# Designing an antibody Fv against a DUF2199 domain-containing protein from Mucilaginibacter

Target sequence: MGAFNILKTEIPCINCNKLFPVEIQFKFGFKRQLKYQLYEKIIRTDGEDKGKGDIGAPNLPAVNVYGIAENAVCPYCSFFNPEEFDIRVEYDVLKKVNVMKDYQRYLSGNEGNYYEI

Starting Fv, numbered sequentially along its heavy (H:) and light (L:) chains: VH: EVQLQESGPSLVKPSQTLSLTCSVTGDSVSKGTWSWIRKFPGNKLEYMGYILQDGRTVYHPSLKSRISITRDTSKNQYYLQLNSVTTEDTATYYCARIQRNYWGQGTSVTVSS VL: DIVLTQSPATLSVTPGDSVSLSCRASQSVITNLHWYQQKSHESPRLLIKYASSRASGIPSRFSGSGSGTDFTLSINSVETEDFGMYFCQQLFGSPLTFGGGTKLEIK

Predicted starting complex, target first:
Amino acid sequence: MGAFNILKTEIPCINCNKLFPVEIQFKFGFKRQLKYQLYEKIIRTDGEDKGKGDIGAPNLPAVNVYGIAENAVCPYCSFFNPEEFDIRVEYDVLKKVNVMKDYQRYLSGNEGNYYEI
Amino acid sequence: EVQLQESGPSLVKPSQTLSLTCSVTGDSVSKGTWSWIRKFPGNKLEYMGYILQDGRTVYHPSLKSRISITRDTSKNQYYLQLNSVTTEDTATYYCARIQRNYWGQGTSVTVSS
Amino acid sequence: DIVLTQSPATLSVTPGDSVSLSCRASQSVITNLHWYQQKSHESPRLLIKYASSRASGIPSRFSGSGSGTDFTLSINSVETEDFGMYFCQQLFGSPLTFGGGTKLEIK
């Protein structure tokens, strides 16, 4: 379980409000260090790849996926932004990212990778 | 899985430089932000400073003239230097990655003649 | 610097009591505030992150509340292992700072 995917996006700094780039690691779908932007569909194995099993059933209506940034320190003002995120995924489409609201929801199953809404 | 361990002298004379090493296993010091924190006698904590992923440093203003935090990514270590120490620098020193709640065990340093 | 003022400095209680510890910030930190417990000769133990989220493995008797400048750590039915120091820490402004601590001790 060392492989993860990366969501590349921008978040506003809580302190200075400037948007800055973050790379958010998550484990959902086919995890082979794939790089995503928001509004892209999660890639899943289609029977051609004999590799590892996918995380999460395909096309779930709504889930929050656990995301963690390697670095969320603002490059402009050095502010320590939160590094843990809820990644909203709907029908395997990456919809939005929010600062994590309820860490405890991830502790109840799915190895902490996601929960259904 | 991730372990941080402080090493260095337990006794330093006033006016000398305190040098500590944090050795990290299970994570890379090239990622994220890595900190030094100290706890004084009397149970007060001070966030001394940190080194950012891009190599910039941020120091507590009261220490800025005499502190240096550096890293060596090939050894997966980062370092504290505190110049011109006095008995007021007697403390337990911790290395940490606060955002991930990784802490070393702490190392006690006494500054005494 | 953002100053965190913890009160009371010392809180003497009997096991089974419920207590609240206060942390007041000199300016808003929104919810970027953590609570730690520290027992003698141990590293700080994260209890509550981002004002109200319990860290992994922390008993449900610990809870946090507040936003902006006023924050509270609550312990319902204190157990004997809960005695020790409690610190708040803000992650909103540079430099990062800790509160002065509250000592929870047996009456």

All structures and binding effects described here are computed, not measured.

## Round 1

L:p.Ser53Leu leaves the modelled interaction about the same. This CDR-L2 serine has no consistent contact, whereas leucine rests against target Lys101. H:Arg97 also gains a salt bridge to target Glu83, and L:Asn32 meets target Ile14. Added contacts need not add up to an advantage, and the starting design remains the current lead.

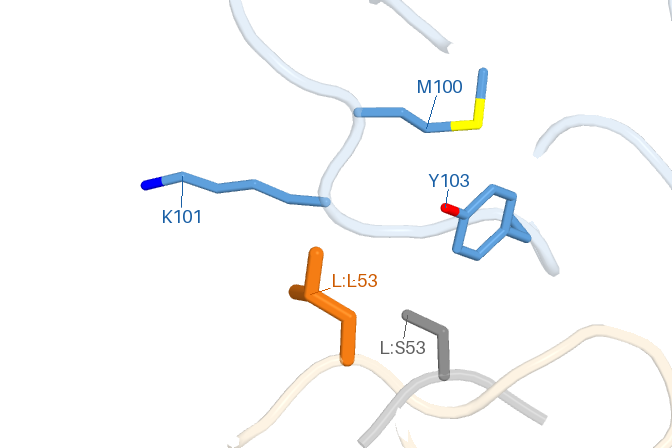
L:p.Ser53Leu near target Met100, Lys101 and Tyr103, with the old side chain gray, the new one orange and the target blue. Here and below, any dashes link polar atoms that lie close in one sampled model; the text goes by what most predictions agree on, which may be fewer bonds.

## Round 2

H:p.Thr33Trp is expected to hurt and is dropped. The CDR-H1 threonine sits against target Phe80, but with tryptophan the complex cannot be placed reliably. The large indole may not fit the space.

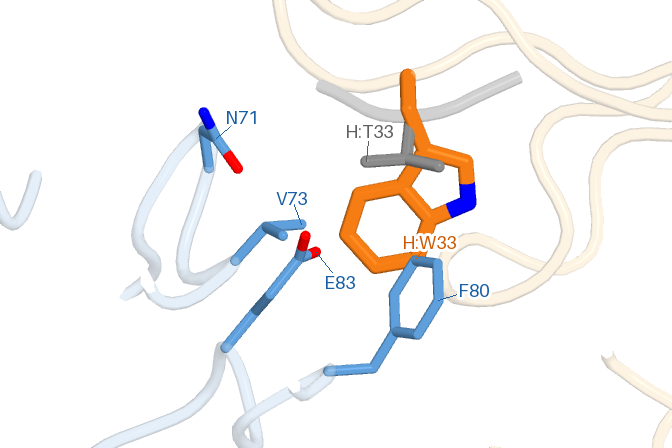
H:p.Thr33Trp with target Asn71, Val73, Phe80 and Glu83.

## Round 3

L:p.Asn32Gln/L:p.Ser53Leu/L:p.Leu91Met is far more likely to bind, by the model, and becomes the current lead. L:Asn32 in CDR-L1 and L:Leu91 in CDR-L3 only graze target Phe79 and Phe80. The longer glutamine lies against Phe79 and hydrogen-bonds to the Phe80 backbone, while methionine packs against Phe80. L:Leu53 now meets target Tyr103.

Since L:Leu53 alone was neutral, better reach toward the two phenylalanines is the likely explanation, though this round cannot divide the credit.

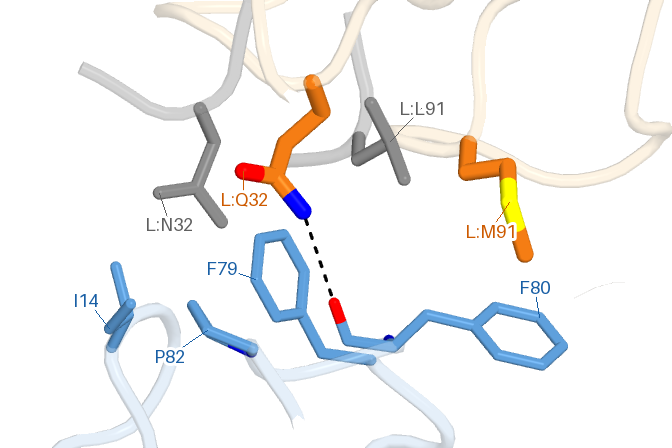
L:p.Asn32Gln/L:p.Leu91Met with target Ile14, Phe79, Phe80 and Pro82.

## Round 4

With H:p.Arg100Tyr/L:p.Arg54Tyr, the modelled interaction gets much weaker, and both mutations are discarded. In the current lead, H:Arg100 in CDR-H3 contacts target Ile68, hydrogen-bonds to the Ala69 backbone and forms a salt bridge with Glu83. L:Arg54 in CDR-L2 bonds to target Tyr103 through its own backbone. The variant has no dependable pose. Losing the H:Arg100 charge is a plausible cause, but is not tested alone.

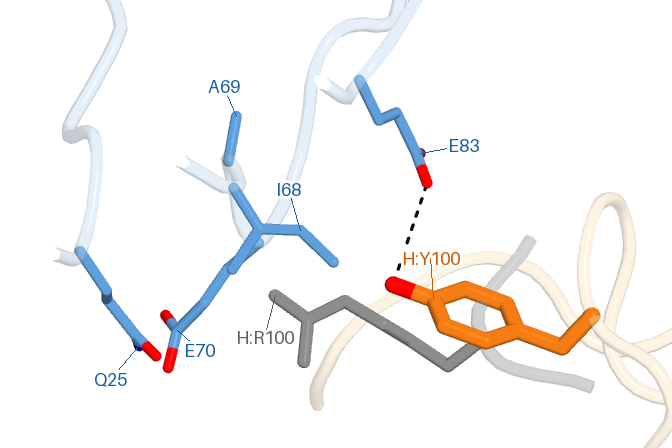
H:p.Arg100Tyr with target Ile68, Ala69, Glu70 and Glu83.

## Round 5

H:p.Lys31Thr is far inferior by the score and is not kept. The CDR-H1 lysine lies along target Glu70, and threonine offers a hydrogen bond instead. That bond apparently cannot replace a long, positive side chain beside an acidic residue.

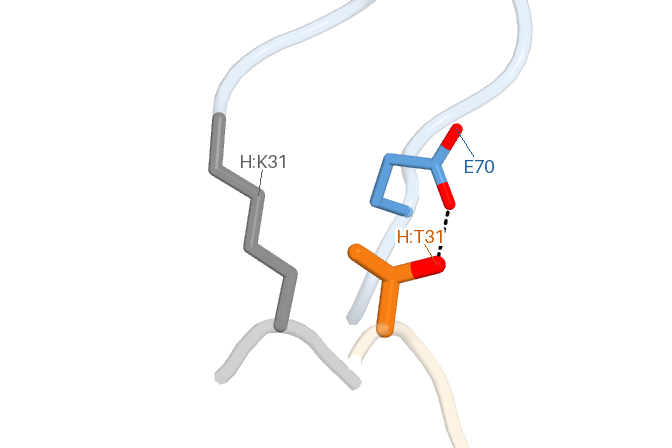
H:p.Lys31Thr beside target Glu70.

## Round 6

H:p.Leu52Met makes the design less likely to bind, by the model, so leucine stays. In CDR-H2, methionine retains leucine's contact with target Val73 and adds Ser78. H:Thr33 also reaches Val73, while H:Tyr50 and H:Arg56 bond to the backbones of target Ser78 and Pro75. However, L:Gln32 loses its bond to the target Phe80 backbone, which may outweigh those additions.

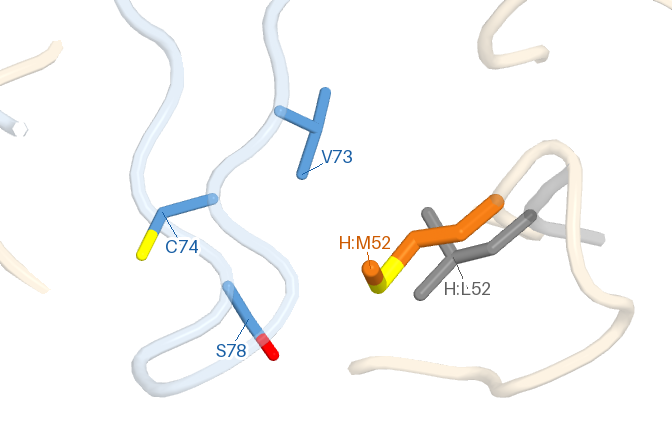
H:p.Leu52Met with target Val73, Cys74 and Ser78.

## Round 7

H:p.Thr33Ser is expected to hurt greatly and is rejected. Serine still touches target Phe80, but L:Gln32 gives up both its Phe79 contact and its Phe80 backbone bond, meeting target Ile14 instead. Threonine's methyl group may help seat the target loop. With both a larger and a smaller residue faring worse, this site seems to need a close fit.

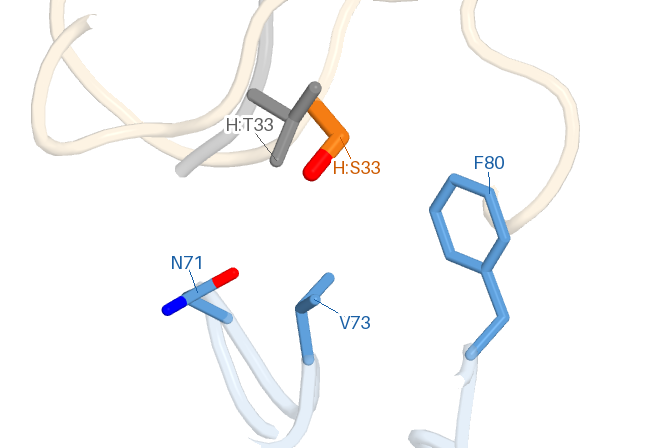
H:p.Thr33Ser with target Asn71, Val73 and Phe80.

## Round 8

H:p.Gln99Gly/L:p.Leu53Ser/L:p.Met91Leu is about level by the score, leaving the current lead unchanged. Glycine in CDR-H3 gives up glutamine's packing against target Phe80 and Glu83, while L:Ser53 and L:Leu91 only brush target Tyr103 and Phe80, respectively. Meanwhile, H:Ile98 moves onto Phe80 and L:Arg54 hydrogen-bonds to target Gln104. These gains may offset the losses.

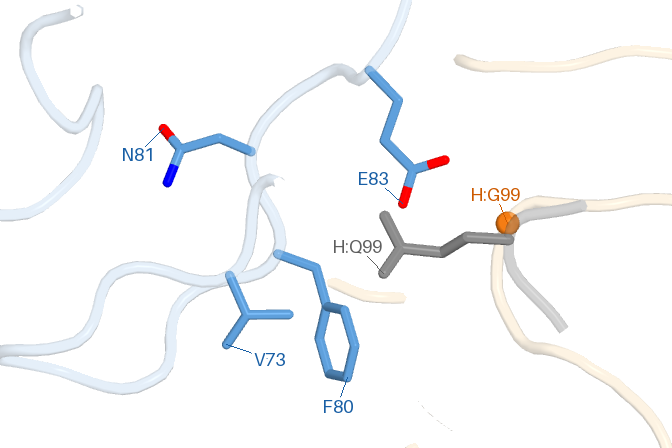
H:p.Gln99Gly with target Phe80, Asn81 and Glu83.

## Round 9

The modelled interaction gets weaker with H:p.Arg56Asn/L:p.Met91Leu, and neither mutation is carried forward. The CDR-H2 arginine only skims target Ser78, and asparagine has no lasting contact. Leucine, like methionine, lies against target Phe80. These small differences do not clearly explain the decline.

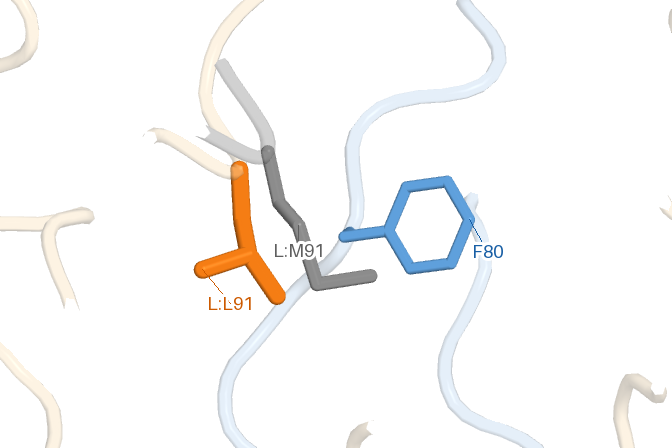
L:p.Met91Leu beside target Phe80.

## Round 10

H:p.Gly32Met/H:p.Tyr50Asp/H:p.Gln99Arg is far less likely to bind, by the model, and is set aside. In the current lead, H:Gly32 in CDR-H1 lightly touches target Glu70 and Asn71, while H:Tyr50 in CDR-H2 and H:Gln99 both contact target Phe80. No reliable pose emerges for the variant. Two new charges beside a hydrophobic ring could be responsible, as could bulk replacing glycine.

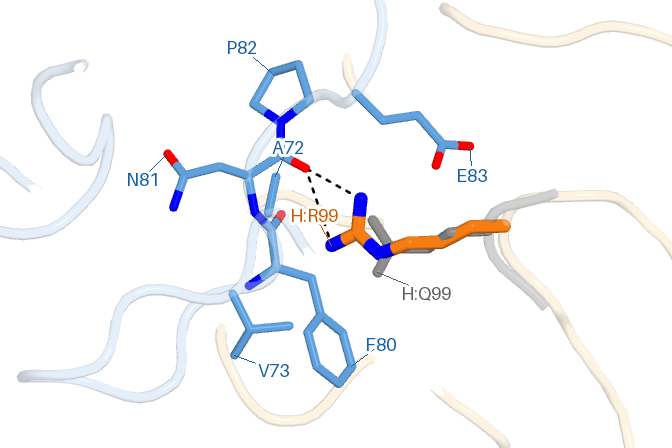
H:p.Gln99Arg with target Val73, Phe80, Asn81 and Glu83.

## Round 11

L:p.Met91Leu on its own is expected to hurt, so methionine stays. Leucine still contacts target Phe80, but H:Gln99 no longer does. New bonds from H:Arg56 and L:Tyr50 to the backbones of target Pro75 and Asn81 do not compensate. Unbranched methionine probably fits around the ring better in this setting. This mutation could account for the decline in round 9, while its companions in round 8 may have masked its cost.

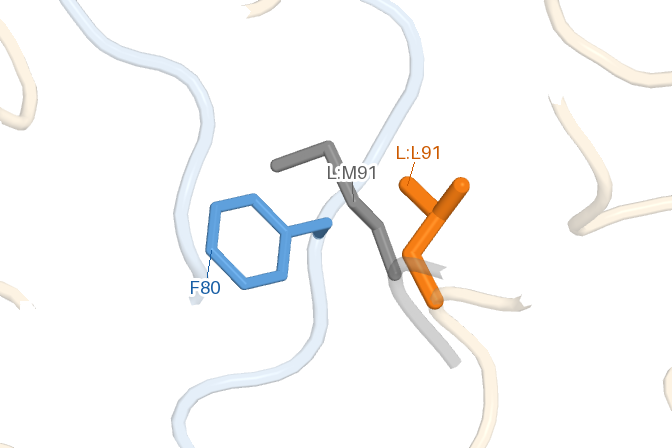
L:p.Met91Leu next to target Phe80.

## Round 12

H:p.Tyr50Ser/H:p.Arg97Gln/L:p.Ile30Ser is much inferior by the score and is abandoned. It removes the tyrosine ring against target Phe80, the CDR-H3 arginine bonded to the target Glu70 backbone, and a CDR-L1 isoleucine grazing target Ile14 and Phe79. The resulting pose is uncertain. Lost packing and lost charge could both contribute.

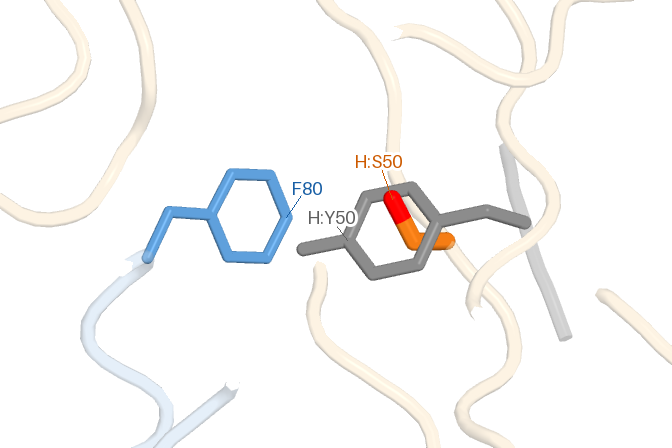
H:p.Tyr50Ser beside target Phe80.

## Round 13

H:p.Gly32Arg/L:p.Leu53Phe/L:p.Phe92Met makes the modelled interaction much weaker, and the current lead stands. Unlike glycine, H:Arg32 forms a salt bridge with target Glu70. L:Phe53 extends the target Tyr103 contact to Lys101 and Asp102, and L:Met92 in CDR-L3 preserves contact with target Phe79.

Despite further heavy-chain gains, H:Lys31 loses Glu70, and L:Gln32 loses both Phe79 and its target Phe80 backbone bond. The new contacts may displace more valuable ones, although no single mutation can be blamed.

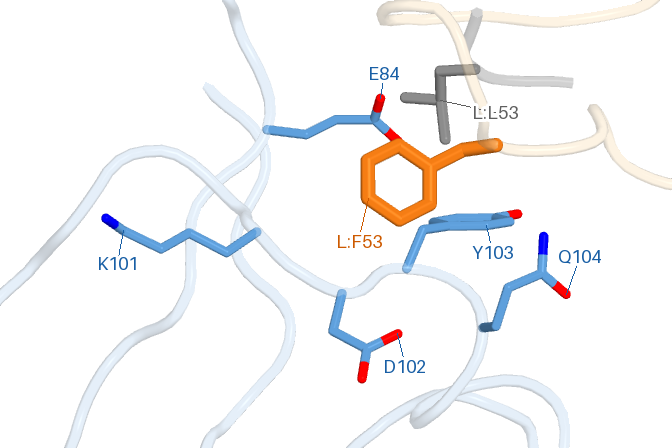
L:p.Leu53Phe with target Lys101, Asp102 and Tyr103.

## Round 14

H:p.Thr57Ile/H:p.Ile98Met is expected to help and gives a new current lead. Position 57 in CDR-H2 has no stable target contact with either residue. In CDR-H3, methionine reaches target Phe80, which isoleucine did not consistently touch. H:Leu52 also gains Phe80, while L:Leu53 leaves target Tyr103. Fuller enclosure of Phe80 is the likely benefit, but an indirect effect of H:Ile57 remains possible.

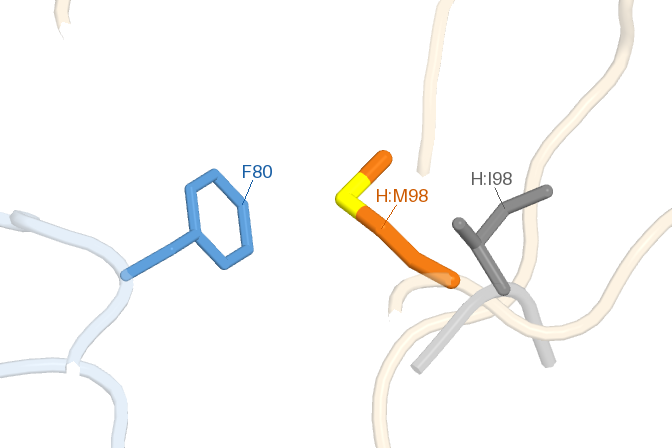
H:p.Ile98Met beside target Phe80.

## Round 15

H:p.Met98Gln/L:p.Leu53Arg is less likely to bind, by the model, and is not adopted. Glutamine keeps the target Phe80 contact but presents a polar amide to the ring. Where L:Leu53 touches target Asp102, arginine forms a salt bridge with Glu84, bonds to the Met100 backbone and contacts Met100 and Tyr103. Poorer hydrophobic packing may outweigh these gains, though the two effects are not separated.

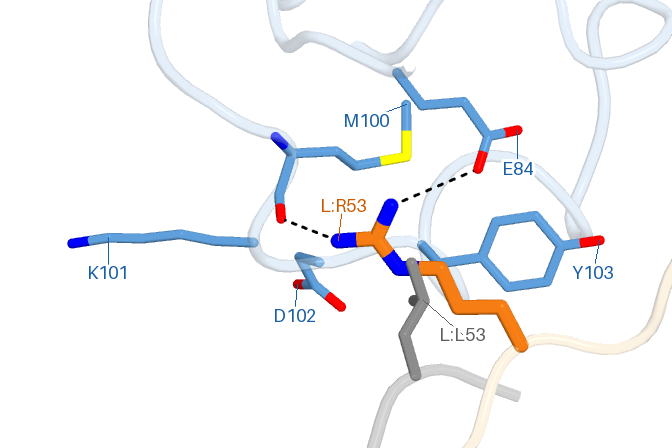
L:p.Leu53Arg with target Glu84, Met100, Asp102 and Tyr103.

## Round 16

H:p.Thr33Leu/H:p.Leu52Lys/H:p.Arg100Ile is expected to hurt severely and is discarded. The variant cannot be positioned with confidence. It enlarges the residue beside target Phe80, puts a charge where leucine meets target Val73 and Phe80, and removes the arginine now bridging target Glu70 and Glu83. Any of these could be costly.

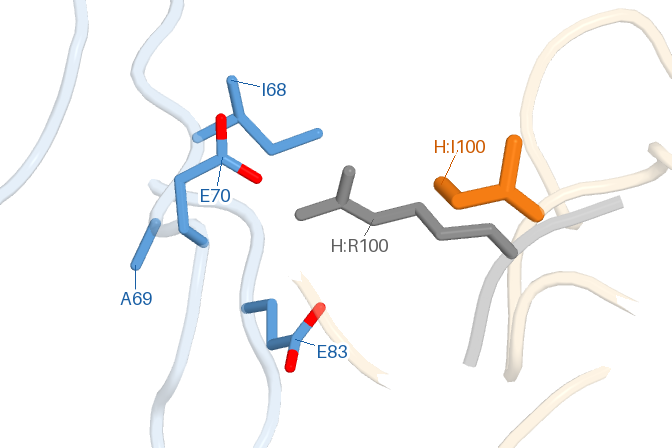
H:p.Arg100Ile laid onto the earlier design's pose, with target Ile68, Ala69, Glu70 and Glu83.

## Round 17

With H:p.Leu52Phe, the modelled interaction gets stronger, and this variant becomes the current lead. Phenylalanine retains target Val73 and Phe80 and adds Ser78. Methionine also reached Ser78 in an earlier design and fared worse, so reach alone seems insufficient. A rigid aromatic ring probably fits this surface better, and the L:Gln32 backbone bond to Phe80 survives.

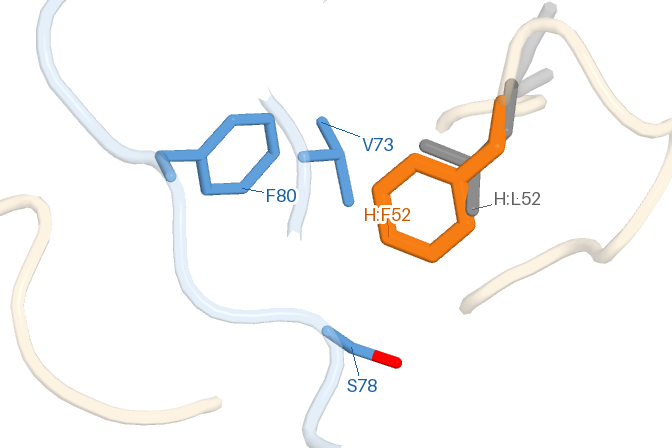
H:p.Leu52Phe with target Val73, Ser78 and Phe80.

## The final design

The best design overall comes from round 17: VH: EVQLQESGPSLVKPSQTLSLTCSVTGDSVSKGTWSWIRKFPGNKLEYMGYIFQDGRIVYHPSLKSRISITRDTSKNQYYLQLNSVTTEDTATYYCARMQRNYWGQGTSVTVSS VL: DIVLTQSPATLSVTPGDSVSLSCRASQSVITQLHWYQQKSHESPRLLIKYASLRASGIPSRFSGSGSGTDFTLSINSVETEDFGMYFCQQMFGSPLTFGGGTKLEIK

It carries H:p.Leu52Phe/H:p.Thr57Ile/H:p.Ile98Met and L:p.Asn32Gln/L:p.Ser53Leu/L:p.Leu91Met. Its interface is confidently predicted, and by the model it is far more likely to bind than the starting Fv.

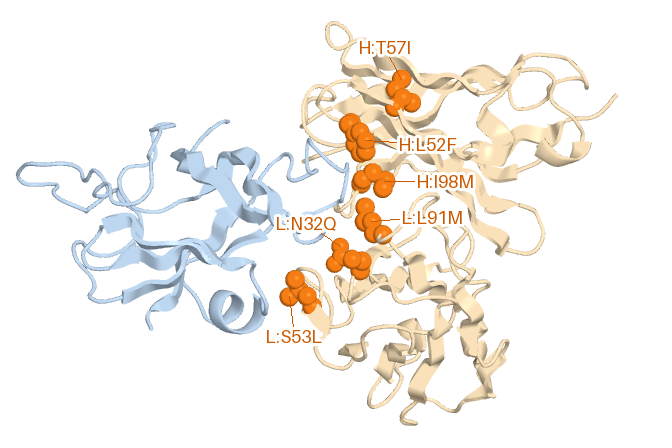
The final complex, with the target pale blue, the binder pale orange and side chains that differ from the start as orange spheres.

## What this target wants from a binder

The predictions favor enclosing target Phe80 with aromatics at H:50 and H:52, flexible hydrophobic methionines at H:98 and L:91, and a snug threonine at H:33. They also favor glutamine at L:32, which bonds to the Phe80 backbone and joins L:Phe92 against target Phe79.

Around target Glu70 and Glu83, the preferred designs keep positive side chains: H:Lys31, H:Arg97 and H:Arg100, although only the lysine is tested alone. L:Lys49 pairs with target Glu84, while extra contacts from L:53 bring no clear benefit.

The predictions argue against resizing H:Thr33 and, less directly, against new charges beside Phe80 or removing the arginines near the acidic patch. They also discourage trading the L:Gln32 backbone bond for more contacts elsewhere.